# Mutating a minibinder against a peptidase M15A domain

The target is a bacterial peptidase M15A C-terminal domain-containing protein.

Target sequence: MLITDNFSLEELTRTATGLPNRPGKTETEKLLLTATYLLEPVRKKWGMIRVTSAFRSEAVNARVNGSGTSQHVKGEAADIVPVDADIDEVFGWIAKDGSICFGQAIREAKNGADWIHLSLPRINGPNQQRLVYDGRGYSPYV

Starting binder: MDDDDEDLEFLIKKVKKFKKIAKYLFKNHPSPDVSFEDFFKSFKKEAKSSSDDDGSDSEEEMQQYMYVFFANYKKKRQKK

This is the structural model for those sequences.
């Protein structure tokens, strides 16, 4: 079932781990916001995007070595890969254009995979944080 | 499942309703520099007048949730 024009709850809860991955009420509401304010604007500008990970239950998050404070656990984040557009052009636009109101935007590369992590803004932050992860550590995106 | 679909449709309607309230408050607020604190107080007052209590969200959860609307509308106001 689509929760926004182009994204379904199934897609935003899909996991390759085989572990249970069911969001509660609060996490589902956050996924609606994530799709509405982060995913749909990127898709509108750049065409189809693949959501590789969005909501992660605590079990899924632990299996993938996610941070204990990960916004994925709260339904507030998504990892995406553009299907037809260059990932670095997409990330540059996200980081610099100002159309996306994010908490974190991170260009990530690890084990031969490349993706973009986006999260919702939060009262206590981080907000408007722009990072690059190169498999060894994080640095500011400039 | 059909029960899961009804629950999801309810949550979607709830989020759309709250988004409309947030938009209304920003549209009718005279100051472009409204604080989140003042925005959230106005939101609670407006949501109370609608008398829907099916959401049972804690105030902390509601604050985080509403901050997303606030941050996005404030950003849009700055672009104009």
């Amino acid at each position: 079932m689509l929760i926004t024009d182009n994204f379904s709850l199934e897609e935003l809860t899909r996991t390759a781990t085989g572990l249970p991955n069911r969001p509660g009420k609060t996490e589902t509401e956050k996924l609606l916001l994530t799709a509405t304010y982060l995913l749909e604007p990127v898709r509108k500008k750049w065409g189809m995007i693949r959501v590789t990970s969005a909501f992660r239950s605590e079990a899924v998050n632990a299996r993938v070595n996610g941070s204990g404070t990960s916004q994925h656990v709260k339904g507030e984040a998504a990892d995406i890969v553009p299907v037809d557009a260059d990932i670095d052009e997409v990330f540059g636009w996200i980081a610099k254009d100002g159309s996306i109101c994010f908490g974190q935007a991170i260009r990530e590369a690890k084990n031969g995979a490349d993706w973009i992590h986006l999260s919702l803004p939060r009262i206590n932050g981080p907000n408007q944080q722009r990072l690059v992860y190169d498999g060894r550590g994080y640095s500011p995106y400039v | 499942m059909d029960d899961d679909d009804e629950d999801l449709e309810f949550l979607i309607k709830k989020v759309k309703k709250f988004k409309k309230i947030a938009k209304y408050l920003f549209k009718n607020h005279p100051s472009p520099d409204v604080s989140f604190e003042d925005f959230f107080k106005s939101f609670k007052k407006e949501a109370k007048s609608s008398s829907d209590d099916d959401g049972s969200d804690s105030e902390e959860e509601m604050q985080q949730y509403m901050y997303v609307f606030f941050a996005n509308y404030k950003k849009k106001r700055q672009k104009k």

Every structure and every effect on binding here is a computed prediction, and none is a measurement.

## Trial 1: L11->H, E61->G, Y67->Q, N72->L

The parent, meaning the best design so far, is the starting binder. Its L11 lies against target K25, T28 and E29, E61 against T26, Y67 along the P121–I123 loop, and N72 against Y37 and C101. With these four mutations, is binding tightened or loosened?

Prediction: Greatly loosened, by the look of it. The variant cannot be placed reliably, so no contacts explain the result. Only improvements replace the parent, and this set is dropped.

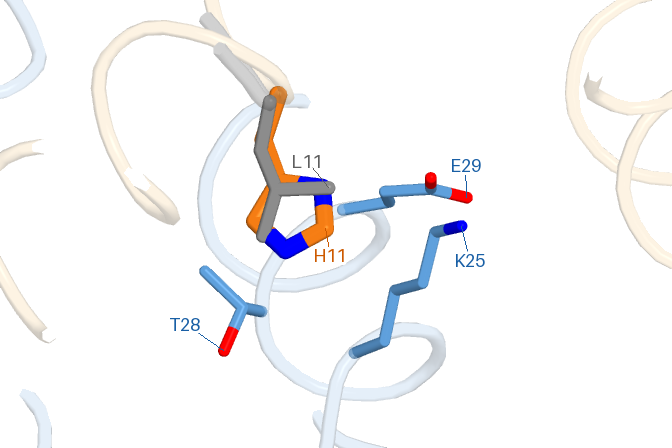
L11->H beside target K25, T28 and E29, with the old side chain gray, the new one orange and target residues blue. In every panel, a dashed line is a polar contact in that particular model; the text counts only contacts that most of the models share.

## Trial 2: Y65->F, Y67->R, F69->W, K75->Y

Binder Y65 and F69 touch target L33, F69 also meets Y37, Y67 lines P121–I123, and K75 reaches G98, C101 and Q128. Is this set likely to make the binder stickier?

Prediction: No, likely far less sticky. Y75 adds contacts, but R67 keeps only target I123 and W69 leaves L33. Lost nonpolar packing may outweigh the additions.

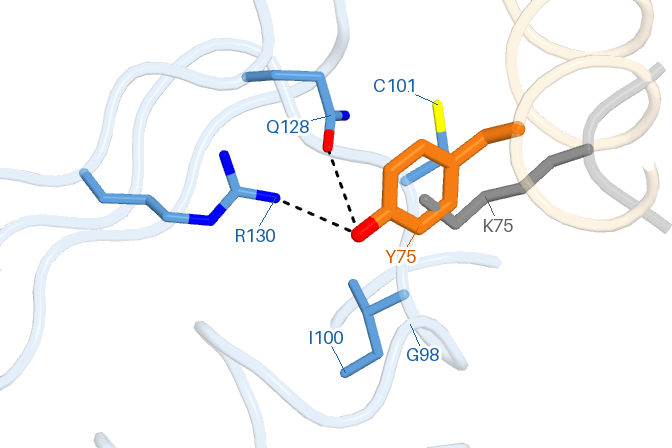
K75->Y with target G98, I100, C101, Q128 and R130.

## Trial 3: I12->D, K14->R, Q64->W, K75->F

Binder I12 sits against target I3 and L32, K14 forms a salt bridge with E29, Q64 touches I123, and K75 lies by G98 and C101. Would these mutations disrupt binding?

Prediction: Yes, binding is disrupted. The binder shifts, and although W64 and F75 make broad contact, R14 loses the salt bridge and D12 disengages. Aspartate is probably a poor partner for the target's hydrophobic I3 and L32.

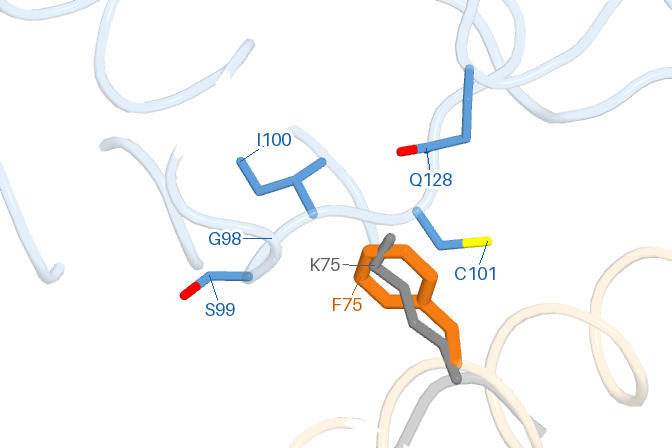
K75->F with target G98–C101 and Q128.

## Trial 4: E9->D, E61->K, Q63->T, F69->V

Binder E9 touches target M1, E61 meets T26, Q63 grazes I123, and F69 rests on L33 and Y37. Is this set expected to increase affinity?

Prediction: No; a decrease is expected. K61 hydrogen-bonds to target T26, but D9 lets go of M1 and V69 only skims L33 and Y37. The shorter side chains may lack the reach.

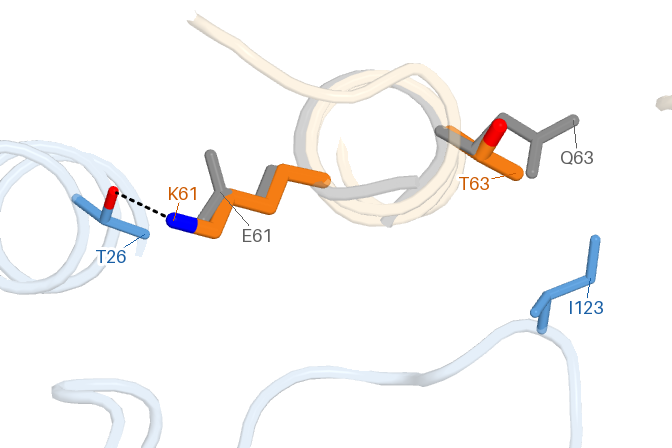
E61->K and Q63->T with target T26 and I123.

## Trial 5: K79->P

Binder K79, in the terminal loop, hydrogen-bonds to target S99. Would proline be a gain or a loss for binding?

Prediction: Neither one. P79 makes no lasting contact, suggesting that this peripheral bond is worth little. The parent keeps K79.

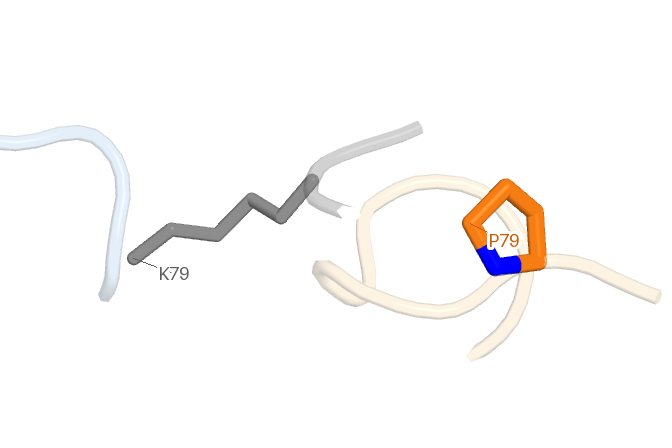
K79->P, with the old binder laid onto the new pose and no target residue near enough to draw.

## Trial 6: V15->I, F69->M, N72->K, K79->L

Binder V15 touches target E29 and L32, F69 and N72 share Y37, and K79 bonds to S99. Is binding better after these mutations, or not?

Prediction: Not. It's much worse. No dependable arrangement emerges, leaving the responsible mutation unknown.

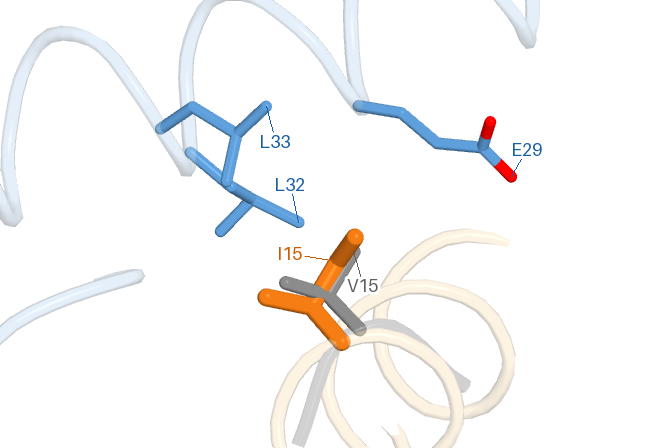
V15->I with target E29, L32 and L33.

## Trial 7: L11->I

Binder L11, in the first helix, lies against target K25, T28 and E29. With isoleucine there, is binding tightened or loosened?

Prediction: Seemingly neither. I11 meets the same residues, so either branched hydrocarbon appears to fit. The parent stays.

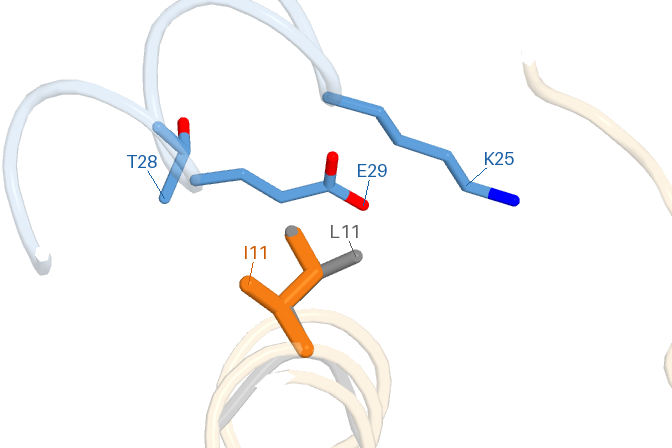
L11->I with target K25, T28 and E29.

## Trial 8: D57->S, Y67->H, F69->M, A71->Y

Binder D57 sits near the like charge of target E29, Y67 and A71 touch P121, and F69 covers L33 and Y37. Is this set likely to make the binder stickier?

Prediction: No, likely less sticky. S57 removes that charge and H67 hydrogen-bonds to the target's R122 backbone, but M69 leaves L33 and Y71 leaves P121. The lost packing may dominate.

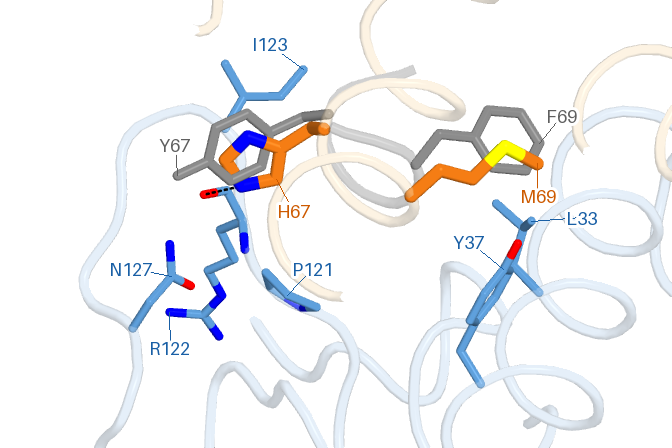
Y67->H and F69->M with target L33, Y37, P121–I123 and N127.

## Trial 9: D57->M

Binder D57 lies in a loop, its negative charge close to target E29. Would methionine disrupt binding?

Prediction: No, it enhances binding. M57 only brushes target T26 and E29, so relief of repulsion is a likelier cause than its own packing. Serine also removed the charge in trial 8, where other mutations may have masked a benefit. This variant becomes the parent.

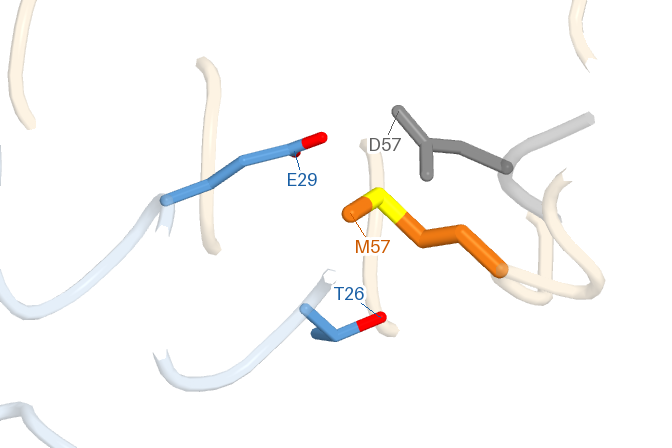
D57->M with target T26 and E29.

## Trial 10: K19->M, Y65->I, N72->H, K75->L

In this parent, K19 grazes target T36 and Y37, Y65 touches K30 and L33, N72 meets Y37 and C101, and K75 lies along G98, I100 and C101. Is this set expected to increase affinity?

Prediction: No; no change is expected. M19 settles against target T36 and I65 against E29 and L33, while H72 keeps only Y37 and L75 only C101. Gains and losses may cancel, and the parent stays.

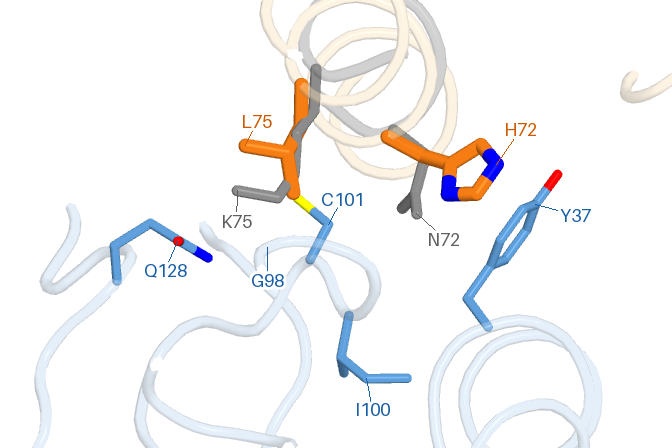
K75->L and N72->H with target Y37, G98, I100, C101 and Q128.

## Trial 11: K75->L

Binder K75 runs past target G98, I100 and C101. Would leucine alone be a gain or a loss?

Prediction: Neither one. L75 retains just C101, so the lysine's charge and extra reach seem dispensable. The mutation is not kept.

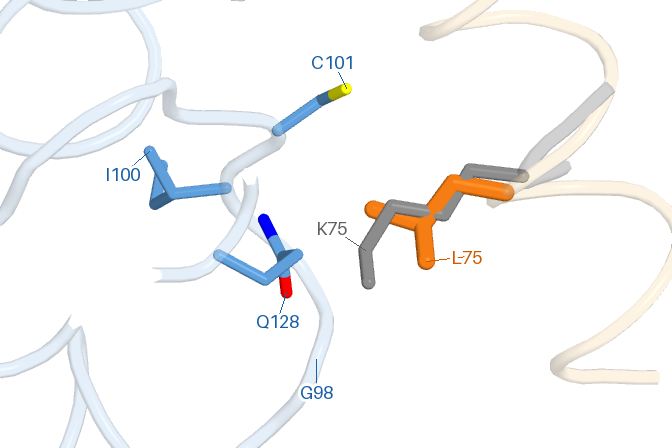
K75->L with target G98, I100, C101 and Q128.

## Trial 12: L11->I, Q64->E, Y65->I, Y67->F

Binder L11 touches target K25, T28 and E29, Q64 hydrogen-bonds to the I123 backbone, Y65 meets K30 and L33, and Y67 lines P121–I123 while bonding to N127. Is binding better after these mutations, or not?

Prediction: Better, yes. E64 forms salt bridges with target K30 and K74, despite nearby E76. F67 gives up the hydrogen bond but keeps the loop packing, I65 touches E29 and L33, and I11 preserves leucine's contacts. The charge pairing is a plausible cause, though no trial isolates it. All four mutations enter the parent.

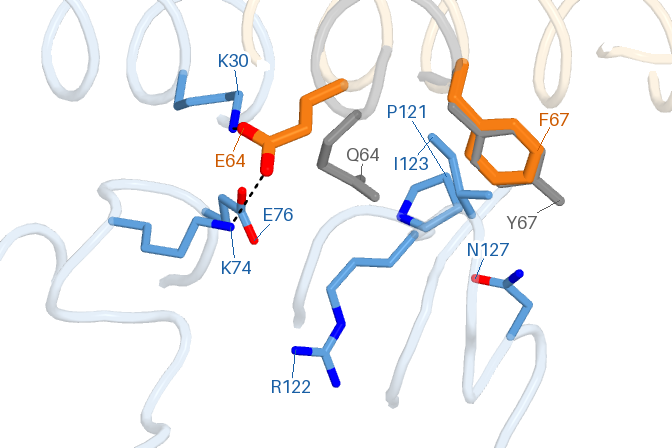
Y67->F and Q64->E with target K30, K74, E76, P121–I123 and N127.

## Trial 13: I11->K, Q63->M, F67->D, A71->F

Binder I11 rests on target K25, T28 and E29, Q63 skims I123, F67 covers P121–I123, and A71 touches P121. With these mutations, is binding tightened or loosened?

Prediction: Sharply loosened, it appears. K11 keeps its neighbors and F71 gains some, but D67 leaves target P121, and binder E64 loses its bridge to K74. Replacing an aromatic ring with a carboxylate on this partly nonpolar loop may be costly.

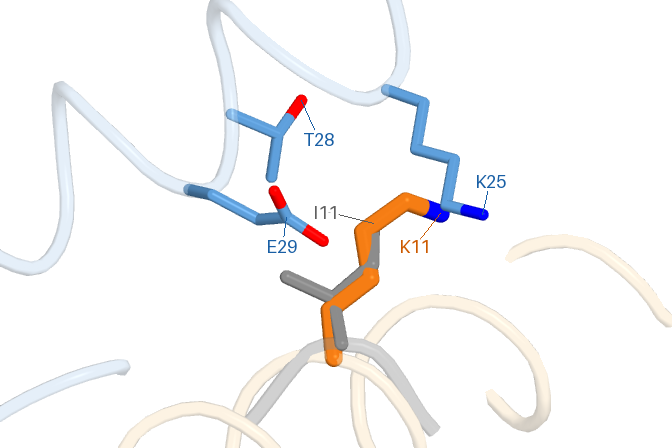
I11->K with target K25, T28 and E29.

## Trial 14: K19->L, Q63->W, E64->Q, V68->M

Binder K19 and Q63 lightly touch the target, E64 pairs with its K30 and K74, and V68 nestles among L33, Y37 and L120. Is this set likely to make the binder stickier?

Prediction: No, likely much less sticky. Q64 trades salt bridges for hydrogen bonds, W63 moves onto target P121–I123, and M68 leaves L33 and L120. Earlier parents also had Q64, so a drop this large probably involves the added bulk too.

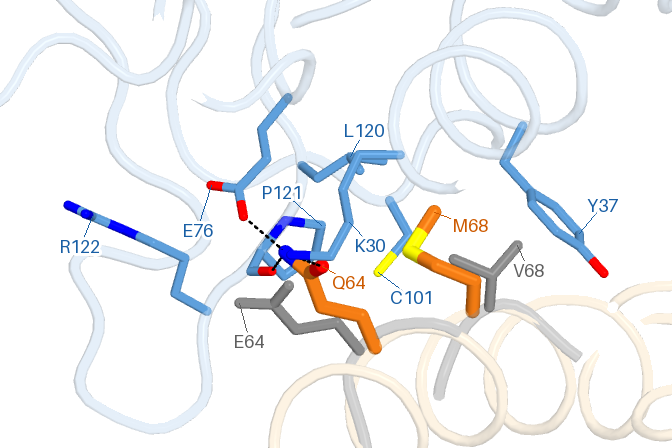
E64->Q and V68->M with target K30, Y37, E76, C101 and L120–R122, the old binder laid onto the new pose.

## Trial 15: K14->N, F67->I, N72->S, K75->R

Binder K14 pairs with target E29, F67 spans P121–I123, N72 touches Y37 and C101, and K75 lies along G98, I100 and C101. Would these mutations disrupt binding?

Prediction: Yes, binding is disrupted. N14 disengages, I67 keeps only target I123, and S72 only Y37. R75 bonds to the G98 backbone but approaches positive R130. Several small losses may add up.

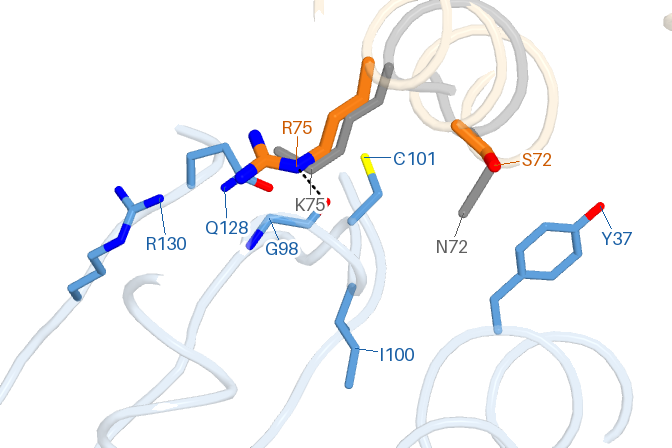
K75->R and N72->S with target Y37, G98, I100, C101, Q128 and R130.

## Trial 16: V15->I

Binder V15 sits against target E29 and L32. Is isoleucine expected to increase affinity?

Prediction: No; no change is expected. I15 keeps the same contacts, hinting that trial 6, on an earlier parent, suffered from its other mutations. V15 stays.

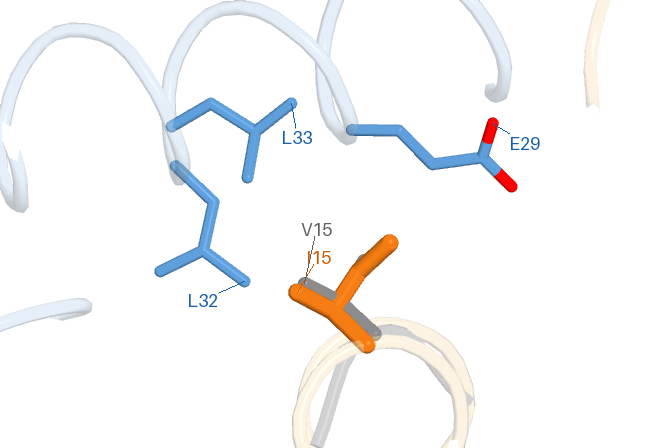
V15->I with target E29, L32 and L33.

## Trial 17: A71->F

Binder A71 touches target P121. Would phenylalanine be a gain or a loss?

Prediction: Neither one. F71 also reaches target C101, N127 and Q128, so more contact need not improve predicted binding. This mutation alone seems unlikely to explain trial 13. The parent keeps A71.

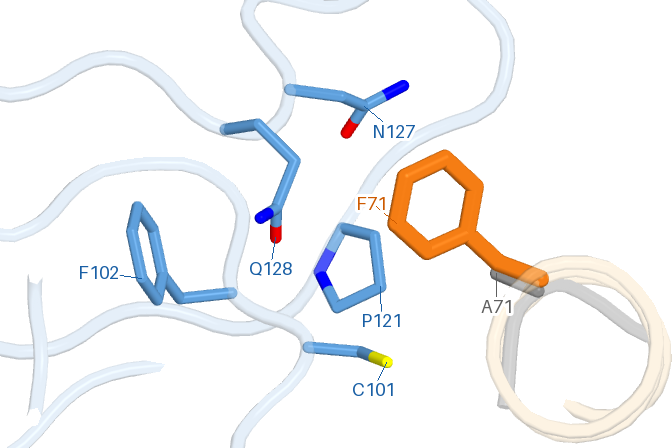
A71->F with target C101, F102, P121, N127 and Q128.

## Trial 18: I11->Q, V15->N, F67->D, F69->W

Binder I11 and V15 lie along the target helix bearing E29, F67 covers P121–I123, and F69 meets L33 and Y37. Is binding better after these mutations, or not?

Prediction: Not. It's far worse. The variant has no trustworthy placement, so contacts offer no explanation. Making hydrophobic positions polar on both helices plausibly removes too much grip.

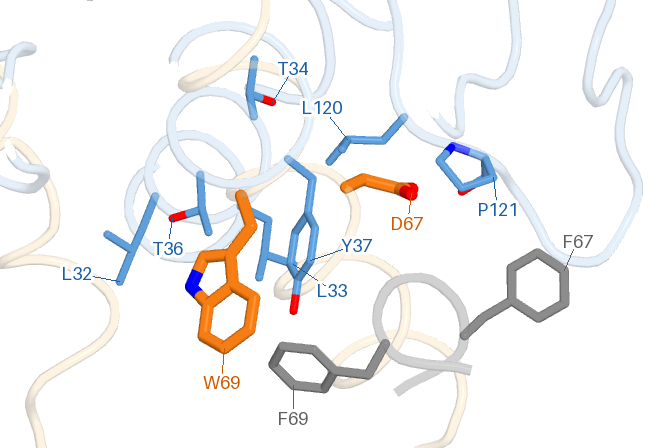
F67->D and F69->W with target L32–T34, T36, Y37, L120 and P121, the variant laid onto the parent's pose.

## What the target wants from a binder

The best design comes from trial 12 and carries L11->I, D57->M, Q64->E, Y65->I and Y67->F. Its interface is confidently modelled, and it is predicted to bind better than the start.

Final binder: MDDDDEDLEFIIKKVKKFKKIAKYLFKNHPSPDVSFEDFFKSFKKEAKSSSDDDGSMSEEEMQEIMFVFFANYKKKRQKK

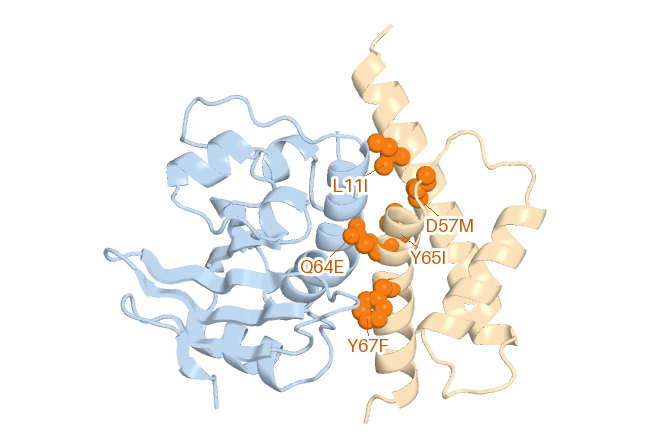
The whole final complex, with the target pale blue, the binder pale orange and side chains that differ from the start as orange spheres.

The predictions favor two largely hydrophobic binder helices. On the first, L8 and I12 cover target I3 and its neighbors, while leucine or isoleucine at 11 and valine or isoleucine at 15 lie along K25–L32. On the third, I65, V68 and F69 gather around target L33, N72 meets Y37 and C101, and the ring of F67 covers P121–I123.

They also favor matched charges: uncharged methionine at binder position 57 and lysine at 14 near target E29, and probably glutamate at 64 facing K30 and K74. Binder positions 71, 75 and 79 tolerate the single mutations tried, without predicted benefit.

The predictions argue against polar residues at binder positions 11, 12 and 15, giving up phenylalanine or tyrosine at 67, and replacing V68 or F69. Those warnings come from combined mutations, so each position's share remains uncertain.